# Side-chain changes in a nanobody against a Romboutsia MarR-family regulator

The target is a MarR-family DNA-binding transcriptional regulator from Romboutsia.

Target sequence: MEFELVNRYKTEINKDFRKYAESVLKEYGFTVANLKYLFIIERNQGINLNEIATELNIDKAMVTRGIKKLVDLGYVNKNQDENDTRAYKLTLSDKGNQILNSLRGIFKEWFDKVTHDFSDEERTIYIKLMKKVYENRVYKS

Starting nanobody, numbered sequentially along the chain: QLQLVESGGGLVQAGGSMRLSCAASRNVKFMSMGWHRQAPGKQRELVAKIILGMPLYADSVKGRFTISRDNTKNTVYLQMNSLKVEDTAVYYCAALDFFELKKYWGQGTQVTVSS

Backbone model:
């Protein structure tokens, strides 16, 4: 009962955010997958295509197509790898950093809206409990 | 309900400049704000849009037009430089509200570029 309720709420909340996020990303010509590529590059400047495919557990051909789009849009820089001249190191351009910052702001607006009736105490407790669940996750890497 | 009111249109010679303004009736900070245009006999097309200071331009206006916003006045601007006869159109202000998934339109302002 309690797990079923928690799982139902989690599923519906994720669906709500996904709908919002997809509508925002559409205005920039992005998919959710494109956004994932930007975040992983931000965290791992110099990452290559194989590493992205491994990190996200997806087909390299999909990663290649998604990264090509981001390079064409000017969000990702593609530099030849000094240690493997057939591979490329990926970094965010200034435009890529700017769009991630803007998207964070817009996504925070969704969070503020769905938590609008939280007290300050409720907000603190909510974040604390979410952190406990995160720290207890079964698959940590 | 969101109301959008354009101003600044008129007649200008080719090579000239013009600035359009769009005043919004409420806070539009987190909306996609933009300008579209419709020339006689053509379909309405995107000119420029902006979200939180990230602009996006149609290829036909890149380098000539600049979109900007003043969130303290709930106003979006389109600075149009190096105007061409083909820029002649009715220019519409638009806003997309991501929560309602609804697009709002102004009444439009005529821009006429004479040779």
């Amino acid at each position: 009962m309690e797990f079923e309720l928690v799982n139902r709420y989690k599923t519906e909340i994720n669906k709500d955010f996904r709908k919002y996020a997809e509508s925002v990303l559409k205005e920039y010509g992005f998919t959710v997958a494109n956004l994932k590529y930007l975040f992983i590059i931000e965290r791992n400047q110099g990452i290559n295509l194989n590493e992205i495919a491994t990190e996200l557990n997806i087909d390299k051909a999909m990663v290649t197509r998604g990264i090509k789009k981001l390079v064409d849009l000017g969000y990702v820089n593609k530099n030849q790898d000094e240690n493997d001249t057939r591979a490329y190191k990926l970094t965010l351009s200034d435009k890529g950093n700017q769009i991630l910052n803007s998207l964070r702001g817009i996504f925070k607006e969704w969070f503020d809206k769905v938590t609008h009736d939280f007290s300050d105490e409720e907000r603190t407790i909510y974040i604390k409990l979410m952190k406990k669940v995160y720290e207890n996750r079964v698959y940590k890497s | 309900q969101l109301q959008l009111v354009e101003s600044g249109g008129g007649l200008v010679q080719a090579g000239g400049s013009m600035r359009l303004s769009c005043a919004a009736s409420r806070n539009v900070k987190f909306m996609s704000m933009g300008w579209h245009r419709q020339a006689p006999g053509k379909q309405r097309e995107l000119v420029a849009k902006i979200i939180l200071g990230m602009p996006l331009y149609a290829d036909s206006v890149k380098g000539r037009f600049t979109i900007s916003r003043d969130n303290t006045k709930n106003t979006v601007y389109l600075q149009m430089n190096s105007l061409k006869v083909e820029d002649t159109a009715v220019y519409y202000c638009a806003a997309l509200d991501f929560f309602e998934l609804k697009k709002y339109w102004g009444q439009g302002t005529q821009v006429t570029v004479s040779s």

Every structure and effect on binding reported here is computed, not measured.

## Step 1

Binder methionine 54 changes to glutamine and leucine 56 to methionine, both in CDR2. Met54 rests against target Tyr28 and Lys95, while Leu56 only grazes target Glu27 and Tyr28. Checked in silico, the pair looks like an upgrade and becomes the reference, the design on which further changes are made until another surpasses it.

Gln54 now meets target Gln98, Ile99 and Ser102, Met56 covers target Tyr28, and binder Phe30 gains target Ile106. Broader coverage may explain the gain.

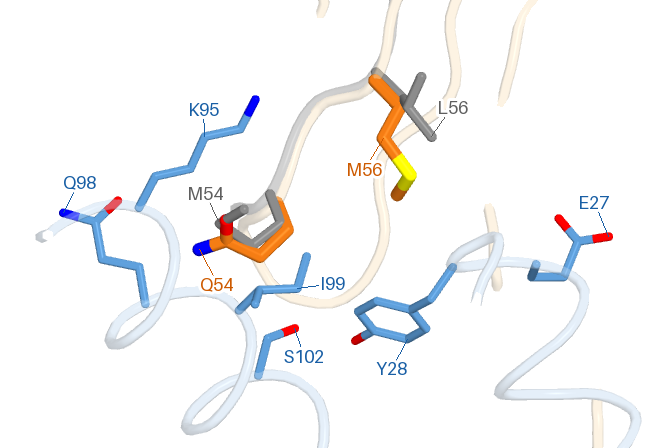
Methionine 54 to glutamine and leucine 56 to methionine (old side chains gray, new orange), with target Tyr28, Gln98, Ile99 and Ser102 in blue. The close-ups each come from a single predicted structure, whose polar contacts are dashed; the text goes by what most predictions agree on, which may be fewer bonds.

## Step 2

Binder isoleucine 51 (CDR2) changes to asparagine and phenylalanine 98 (CDR3) to isoleucine. Ile51 contacts target Glu27, Tyr28 and Ile106, while Phe98 spans target Tyr20, Ser23, Val24, Glu27 and Ile106. With these changes, predicted binding suffers greatly.

No reliable complex emerges. A polar amide and a smaller, branched side chain probably cover this largely nonpolar helical surface poorly.

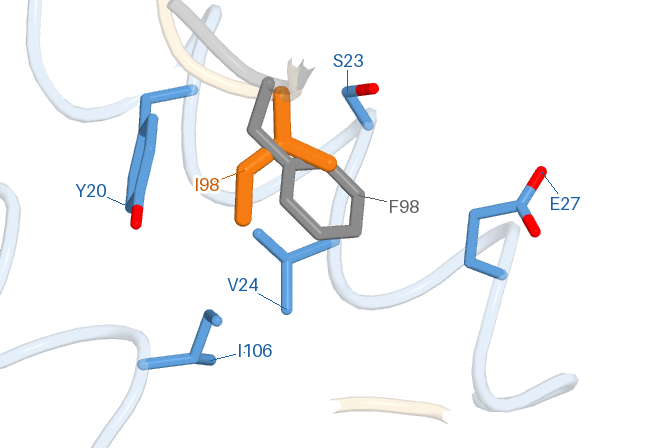
Phenylalanine 98 to isoleucine, overlaid on the reference pose, with target Tyr20, Val24 and Ile106.

## Step 3

Binder lysine 49 (CDR2) changes to asparagine and phenylalanine 99 (CDR3) to valine. Lys49 forms a salt bridge with target Glu27 and hydrogen-bonds to its backbone; Phe99 lies against target Tyr20, Glu109, Trp110 and Lys113. Under this variant, interaction with the target is expected to be strongly disfavoured.

The nanobody's placement is uncertain. Lost charge and shorter reach could both contribute.

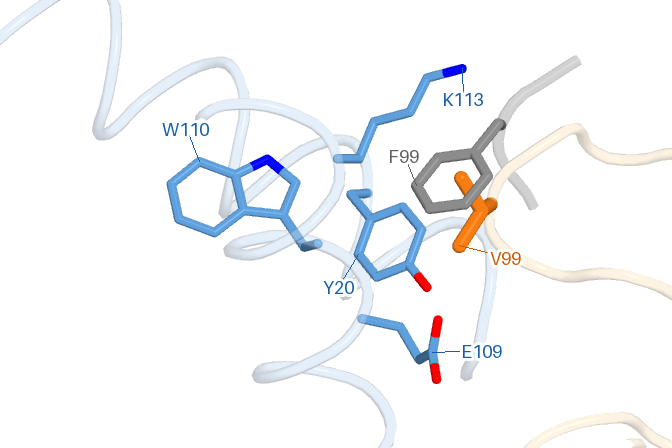
Phenylalanine 99 to valine, with target Tyr20, Glu109, Trp110 and Lys113.

## Step 4

Binder glutamine 54 changes to methionine and phenylalanine 98 to arginine. The glutamine touches target Gln98, Ile99 and Ser102, and the ring covers the patch around target Val24. The modelled interaction between the target and this variant suffers.

Met54 trades target Gln98 for Tyr28. Arg98 keeps target Tyr20 and Val24 and forms a salt bridge with Glu109, but leaves Ser23, Glu27 and Ile106. Binder Lys49 also loses its salt bridge, and the new charge pair apparently cannot repay these losses.

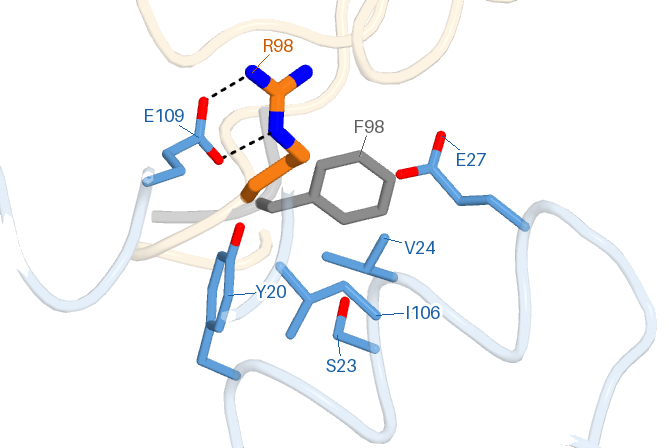
Phenylalanine 98 to arginine, with target Tyr20, Val24, Glu27 and Glu109.

## Step 5

In the binder's CDR3, leucine 101 changes to isoleucine and lysine 103 to arginine. Leu101 touches target Lys19, whereas Lys103 has no lasting partner on the target. In silico, this looks like a better binder, and both changes enter the reference.

Ile101 adds target Ser23, Arg103 forms a salt bridge with target Glu27, and binder Lys49 now also packs against that glutamate. Arginine's longer reach plausibly suits the carboxylate, although the isoleucine may share the credit.

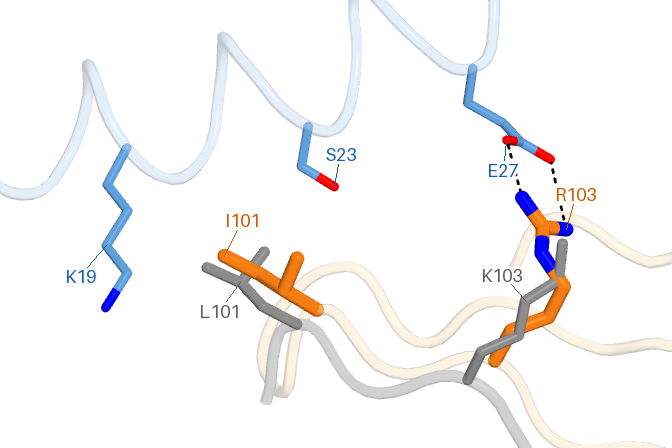
Leucine 101 to isoleucine and lysine 103 to arginine, with target Lys19, Ser23 and Glu27.

## Step 6

Binder isoleucine 51 changes to leucine and phenylalanine 98 to leucine. Both original residues contact target Glu27 and Ile106, among others. For this pair, computed binding suffers severely.

No dependable arrangement is found. Since both replacements are hydrophobic, shape seems to matter as well as nonpolar character.

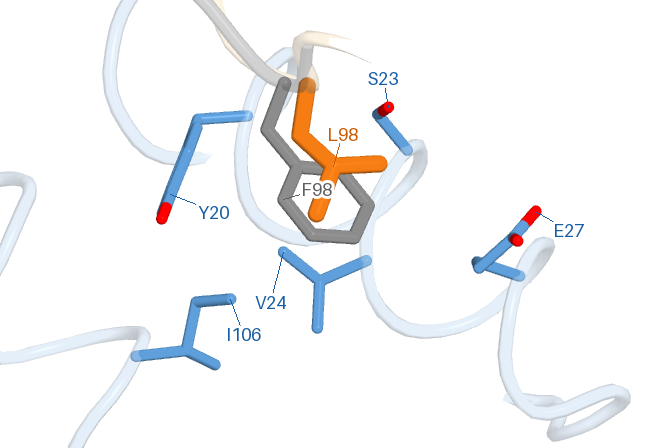
Phenylalanine 98 to leucine, with target Tyr20, Val24 and Ile106.

## Step 7

Binder glutamine 54 changes to asparagine and phenylalanine 98 to threonine. The former sits on target Gln98, Ile99 and Ser102, the latter on the target's Val24 patch. Under this variant, association is predicted to be heavily disfavoured.

The complex is poorly defined. Threonine probably leaves much of the ring's footprint bare, and the shorter amide may add to the cost.

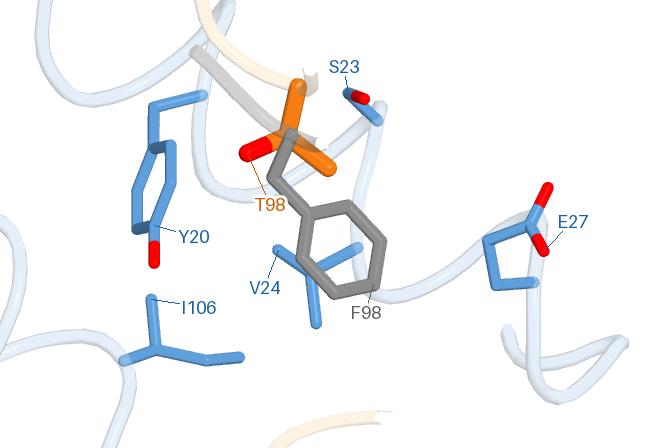
Phenylalanine 98 to threonine, with target Tyr20, Ser23 and Val24.

## Step 8

Binder glutamine 54 changes to valine and isoleucine 101 to arginine. Gln54 lies along the helix bearing target Ile99, and Ile101 meets target Lys19 and Ser23. The predicted interaction with this variant suffers sharply.

There are no trustworthy contacts to explain why. Repulsion between the new arginine and target Lys19 is one possibility.

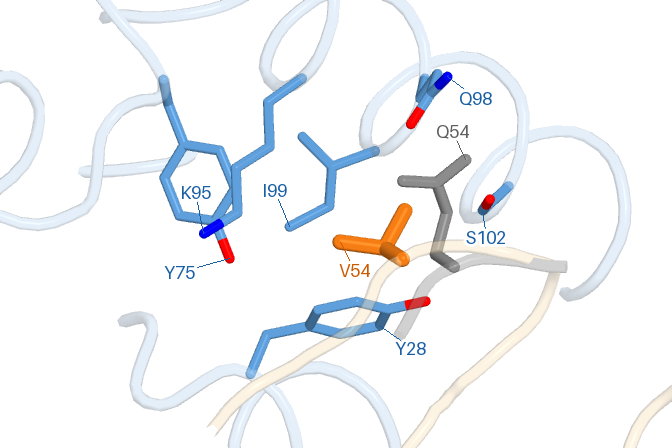
Glutamine 54 to valine, with target Tyr28, Gln98, Ile99 and Ser102.

## Step 9

Binder glutamine 54 changes to methionine and phenylalanine 98 to serine, altering the contacts centred on target Ile99 and Val24, respectively. Checked computationally, this looks like a major downgrade.

No clear binding mode remains. The starting design accommodates Met54, so suspicion falls mainly on replacing the ring with a small polar group.

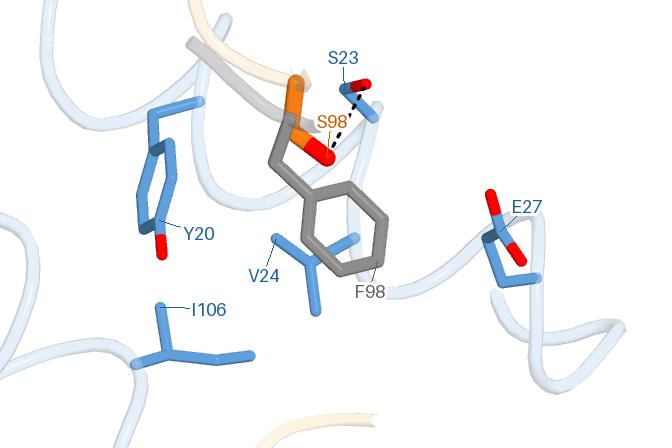
Phenylalanine 98 to serine, with target Tyr20, Val24 and Ile106.

## Step 10

Binder leucine 52 (CDR2) changes to serine and phenylalanine 99 to asparagine. Leu52 covers target Ser102, Gly105 and Ile106; Phe99 meets target Tyr20, Glu109, Trp110 and Lys113. With these changes, modelled binding suffers greatly.

The nanobody cannot be placed reliably. Both replacements are smaller and polar, and likely bury less of the target's helix.

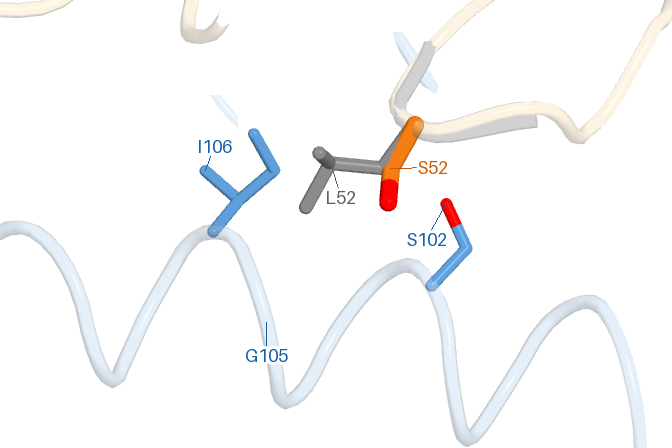
Leucine 52 to serine, overlaid on the reference pose, with target Ser102, Gly105 and Ile106.

## Step 11

Binder serine 32 (CDR1) changes to histidine and phenylalanine 99 to tryptophan. Ser32 hydrogen-bonds to target Glu27, and Phe99 occupies the site by target Tyr20 and Trp110. Under this variant, interaction is expected to be much less favourable.

The predicted geometry is unreliable, but either larger side chain might crowd its site.

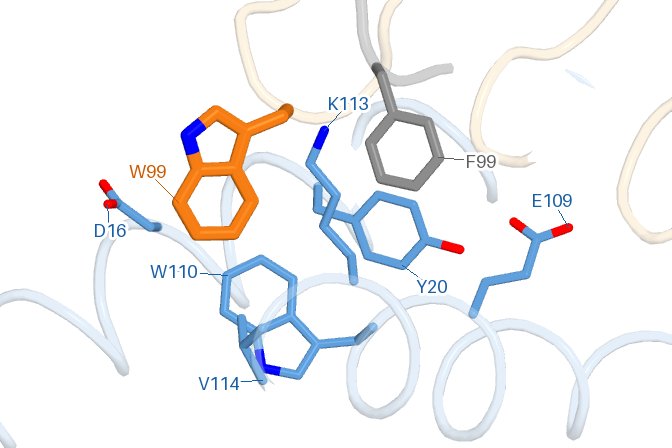
Phenylalanine 99 to tryptophan, with target Tyr20, Glu109, Trp110 and Lys113.

## Step 12

In the binder's CDR3, leucine 96 changes to threonine and phenylalanine 98 to serine. Both flank target Glu27, with the ring extending to target Tyr20 and Val24. The computed interaction between the target and this variant suffers badly.

No convincing complex results, perhaps because two neighbouring nonpolar contacts shrink at once.

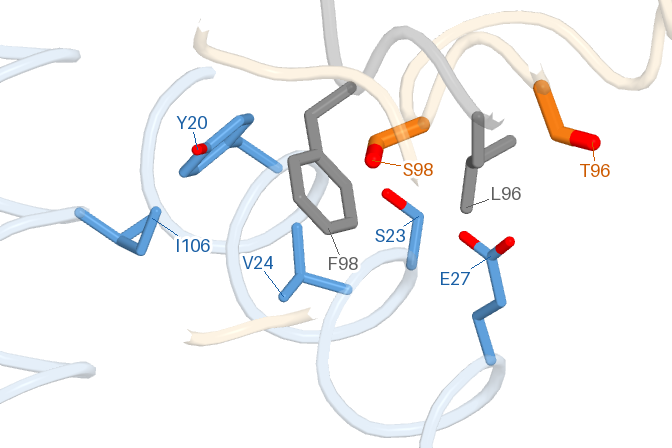
Leucine 96 to threonine and phenylalanine 98 to serine, with target Tyr20, Val24 and Glu27.

## Step 13

Binder phenylalanine 30 (CDR1) changes to arginine and phenylalanine 98 to leucine. Phe30 leans on target Ile106 and Glu109, and Phe98 shares the Ile106 contact. Assessed in silico, the pair looks like a steep downgrade.

The bound position is unresolved. Removing both rings probably costs more packing than any attraction between arginine and target Glu109 could offset.

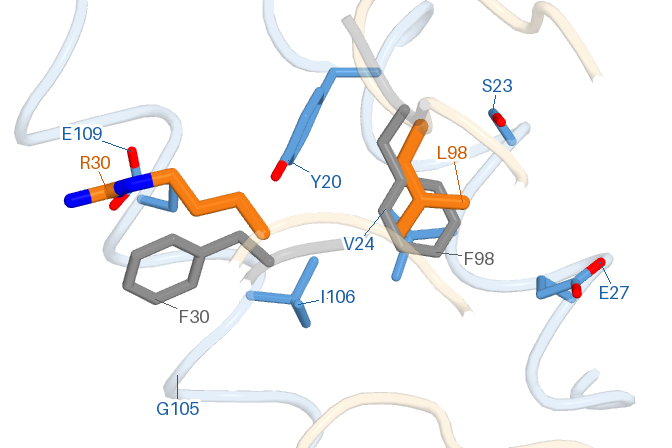
Phenylalanine 30 to arginine and phenylalanine 98 to leucine, overlaid on the reference pose, with target Val24, Ile106 and Glu109.

## Step 14

Binder leucine 52 changes to valine and glutamine 54 to valine. Together the originals follow a target helix across Gln98, Ile99, Ser102, Gly105 and Ile106. For this pair, predicted binding suffers.

Val52 no longer reaches target Gly105, Val54 loses target Ser102, and binder Ile51 leaves target Ile106. Although binder Phe30 picks up Gly105, the valines appear too short to maintain the packing.

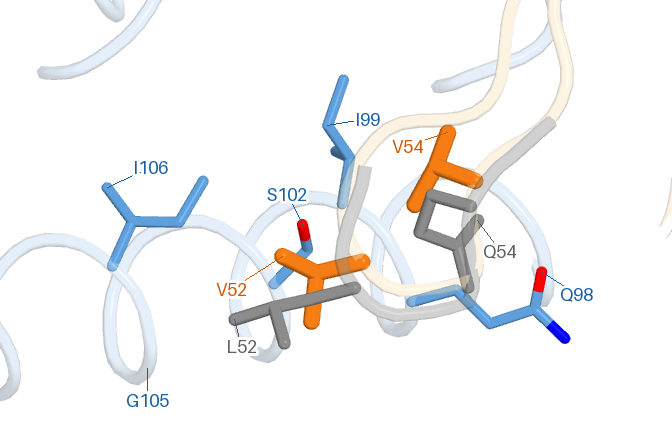
Leucine 52 to valine and glutamine 54 to valine, with target Ile99, Ser102, Gly105 and Ile106.

## Step 15

Binder lysine 49 changes to methionine and phenylalanine 99 to methionine. Lys49 pairs with target Glu27, while Phe99 contacts target Tyr20, Glu109, Trp110 and Lys113. Under this variant, interaction is predicted to be strongly disfavoured.

No credible placement is obtained. Methionine approximates lysine's length but cannot supply its salt bridge or side-chain hydrogen bond, which may account for the loss.

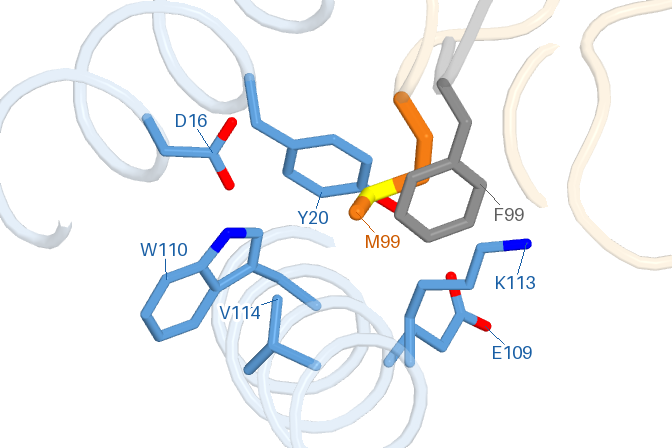
Phenylalanine 99 to methionine, with target Asp16, Tyr20, Trp110 and Lys113.

## Step 16

Binder isoleucine 51 changes to valine and lysine 102 (CDR3) to glutamine. Ile51 touches target Glu27, Tyr28 and Ile106, and its backbone hydrogen-bonds to target Ser102; binder Lys102 makes no persistent target contact. The modelled interaction with this variant suffers severely.

The complex is too uncertain to explain so large an effect. Either the missing methyl group or the lost charge could matter.

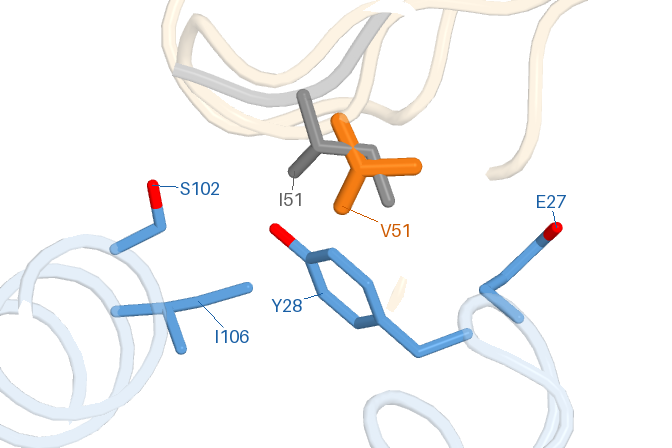
Isoleucine 51 to valine, with target Glu27, Tyr28, Ser102 and Ile106.

## Step 17

Binder glutamine 54 changes to methionine and phenylalanine 99 to methionine. Gln54 contacts target Gln98, Ile99 and Ser102, and Phe99 contacts target Tyr20, Glu109, Trp110 and Lys113. Checked in silico, the pair looks like an upgrade and is carried forward.

Met54 exchanges target Ser102 for Lys95, and Met99 keeps the ring's partners except target Trp110. These contacts do not clearly explain the gain, though flexible nonpolar chains may fit better. Because Met99 is tolerated here, losing binder Lys49 is the likelier cause of the decline in step 15.

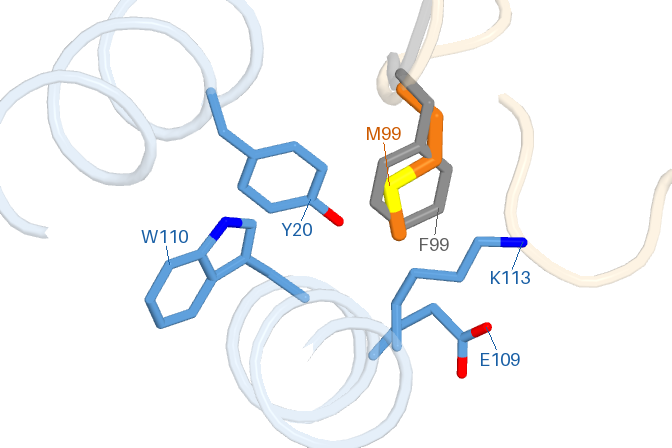
Phenylalanine 99 to methionine, with target Tyr20, Glu109, Trp110 and Lys113.

## Final design and target preferences

The best design is that of step 17, predicted to bind far better than the start. It carries Met56, Met99, Ile101 and Arg103, with position 54 back at methionine.

Final sequence: QLQLVESGGGLVQAGGSMRLSCAASRNVKFMSMGWHRQAPGKQRELVAKIILGMPMYADSVKGRFTISRDNTKNTVYLQMNSLKVEDTAVYYCAALDFMEIKRYWGQGTQVTVSS

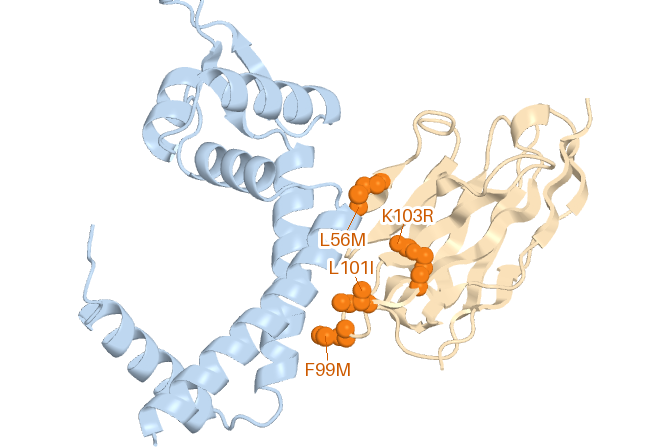
The final complex, with the target pale blue, the binder pale orange and side chains that differ from the start as orange spheres.

Because the changes come in pairs, preferences at single positions are inferences. The predictions favour surrounding target Glu27 with positive charges from binder Lys49 and Arg103, a hydrogen bond from a small Ser32, and packing from Leu96. On the neighbouring helical surface, they favour binder Phe98 over target Tyr20, Val24 and Ile106, supported by binder Phe30, Ile51 and Leu52.

At the edges, they favour a long, flexible methionine or glutamine at binder position 54, methionine or phenylalanine at 99, and a nonpolar isoleucine at 101. They argue against replacing binder Phe98, reshaping Ile51 even conservatively, neutralising Lys49, or putting small polar side chains in place of the hydrophobic contacts.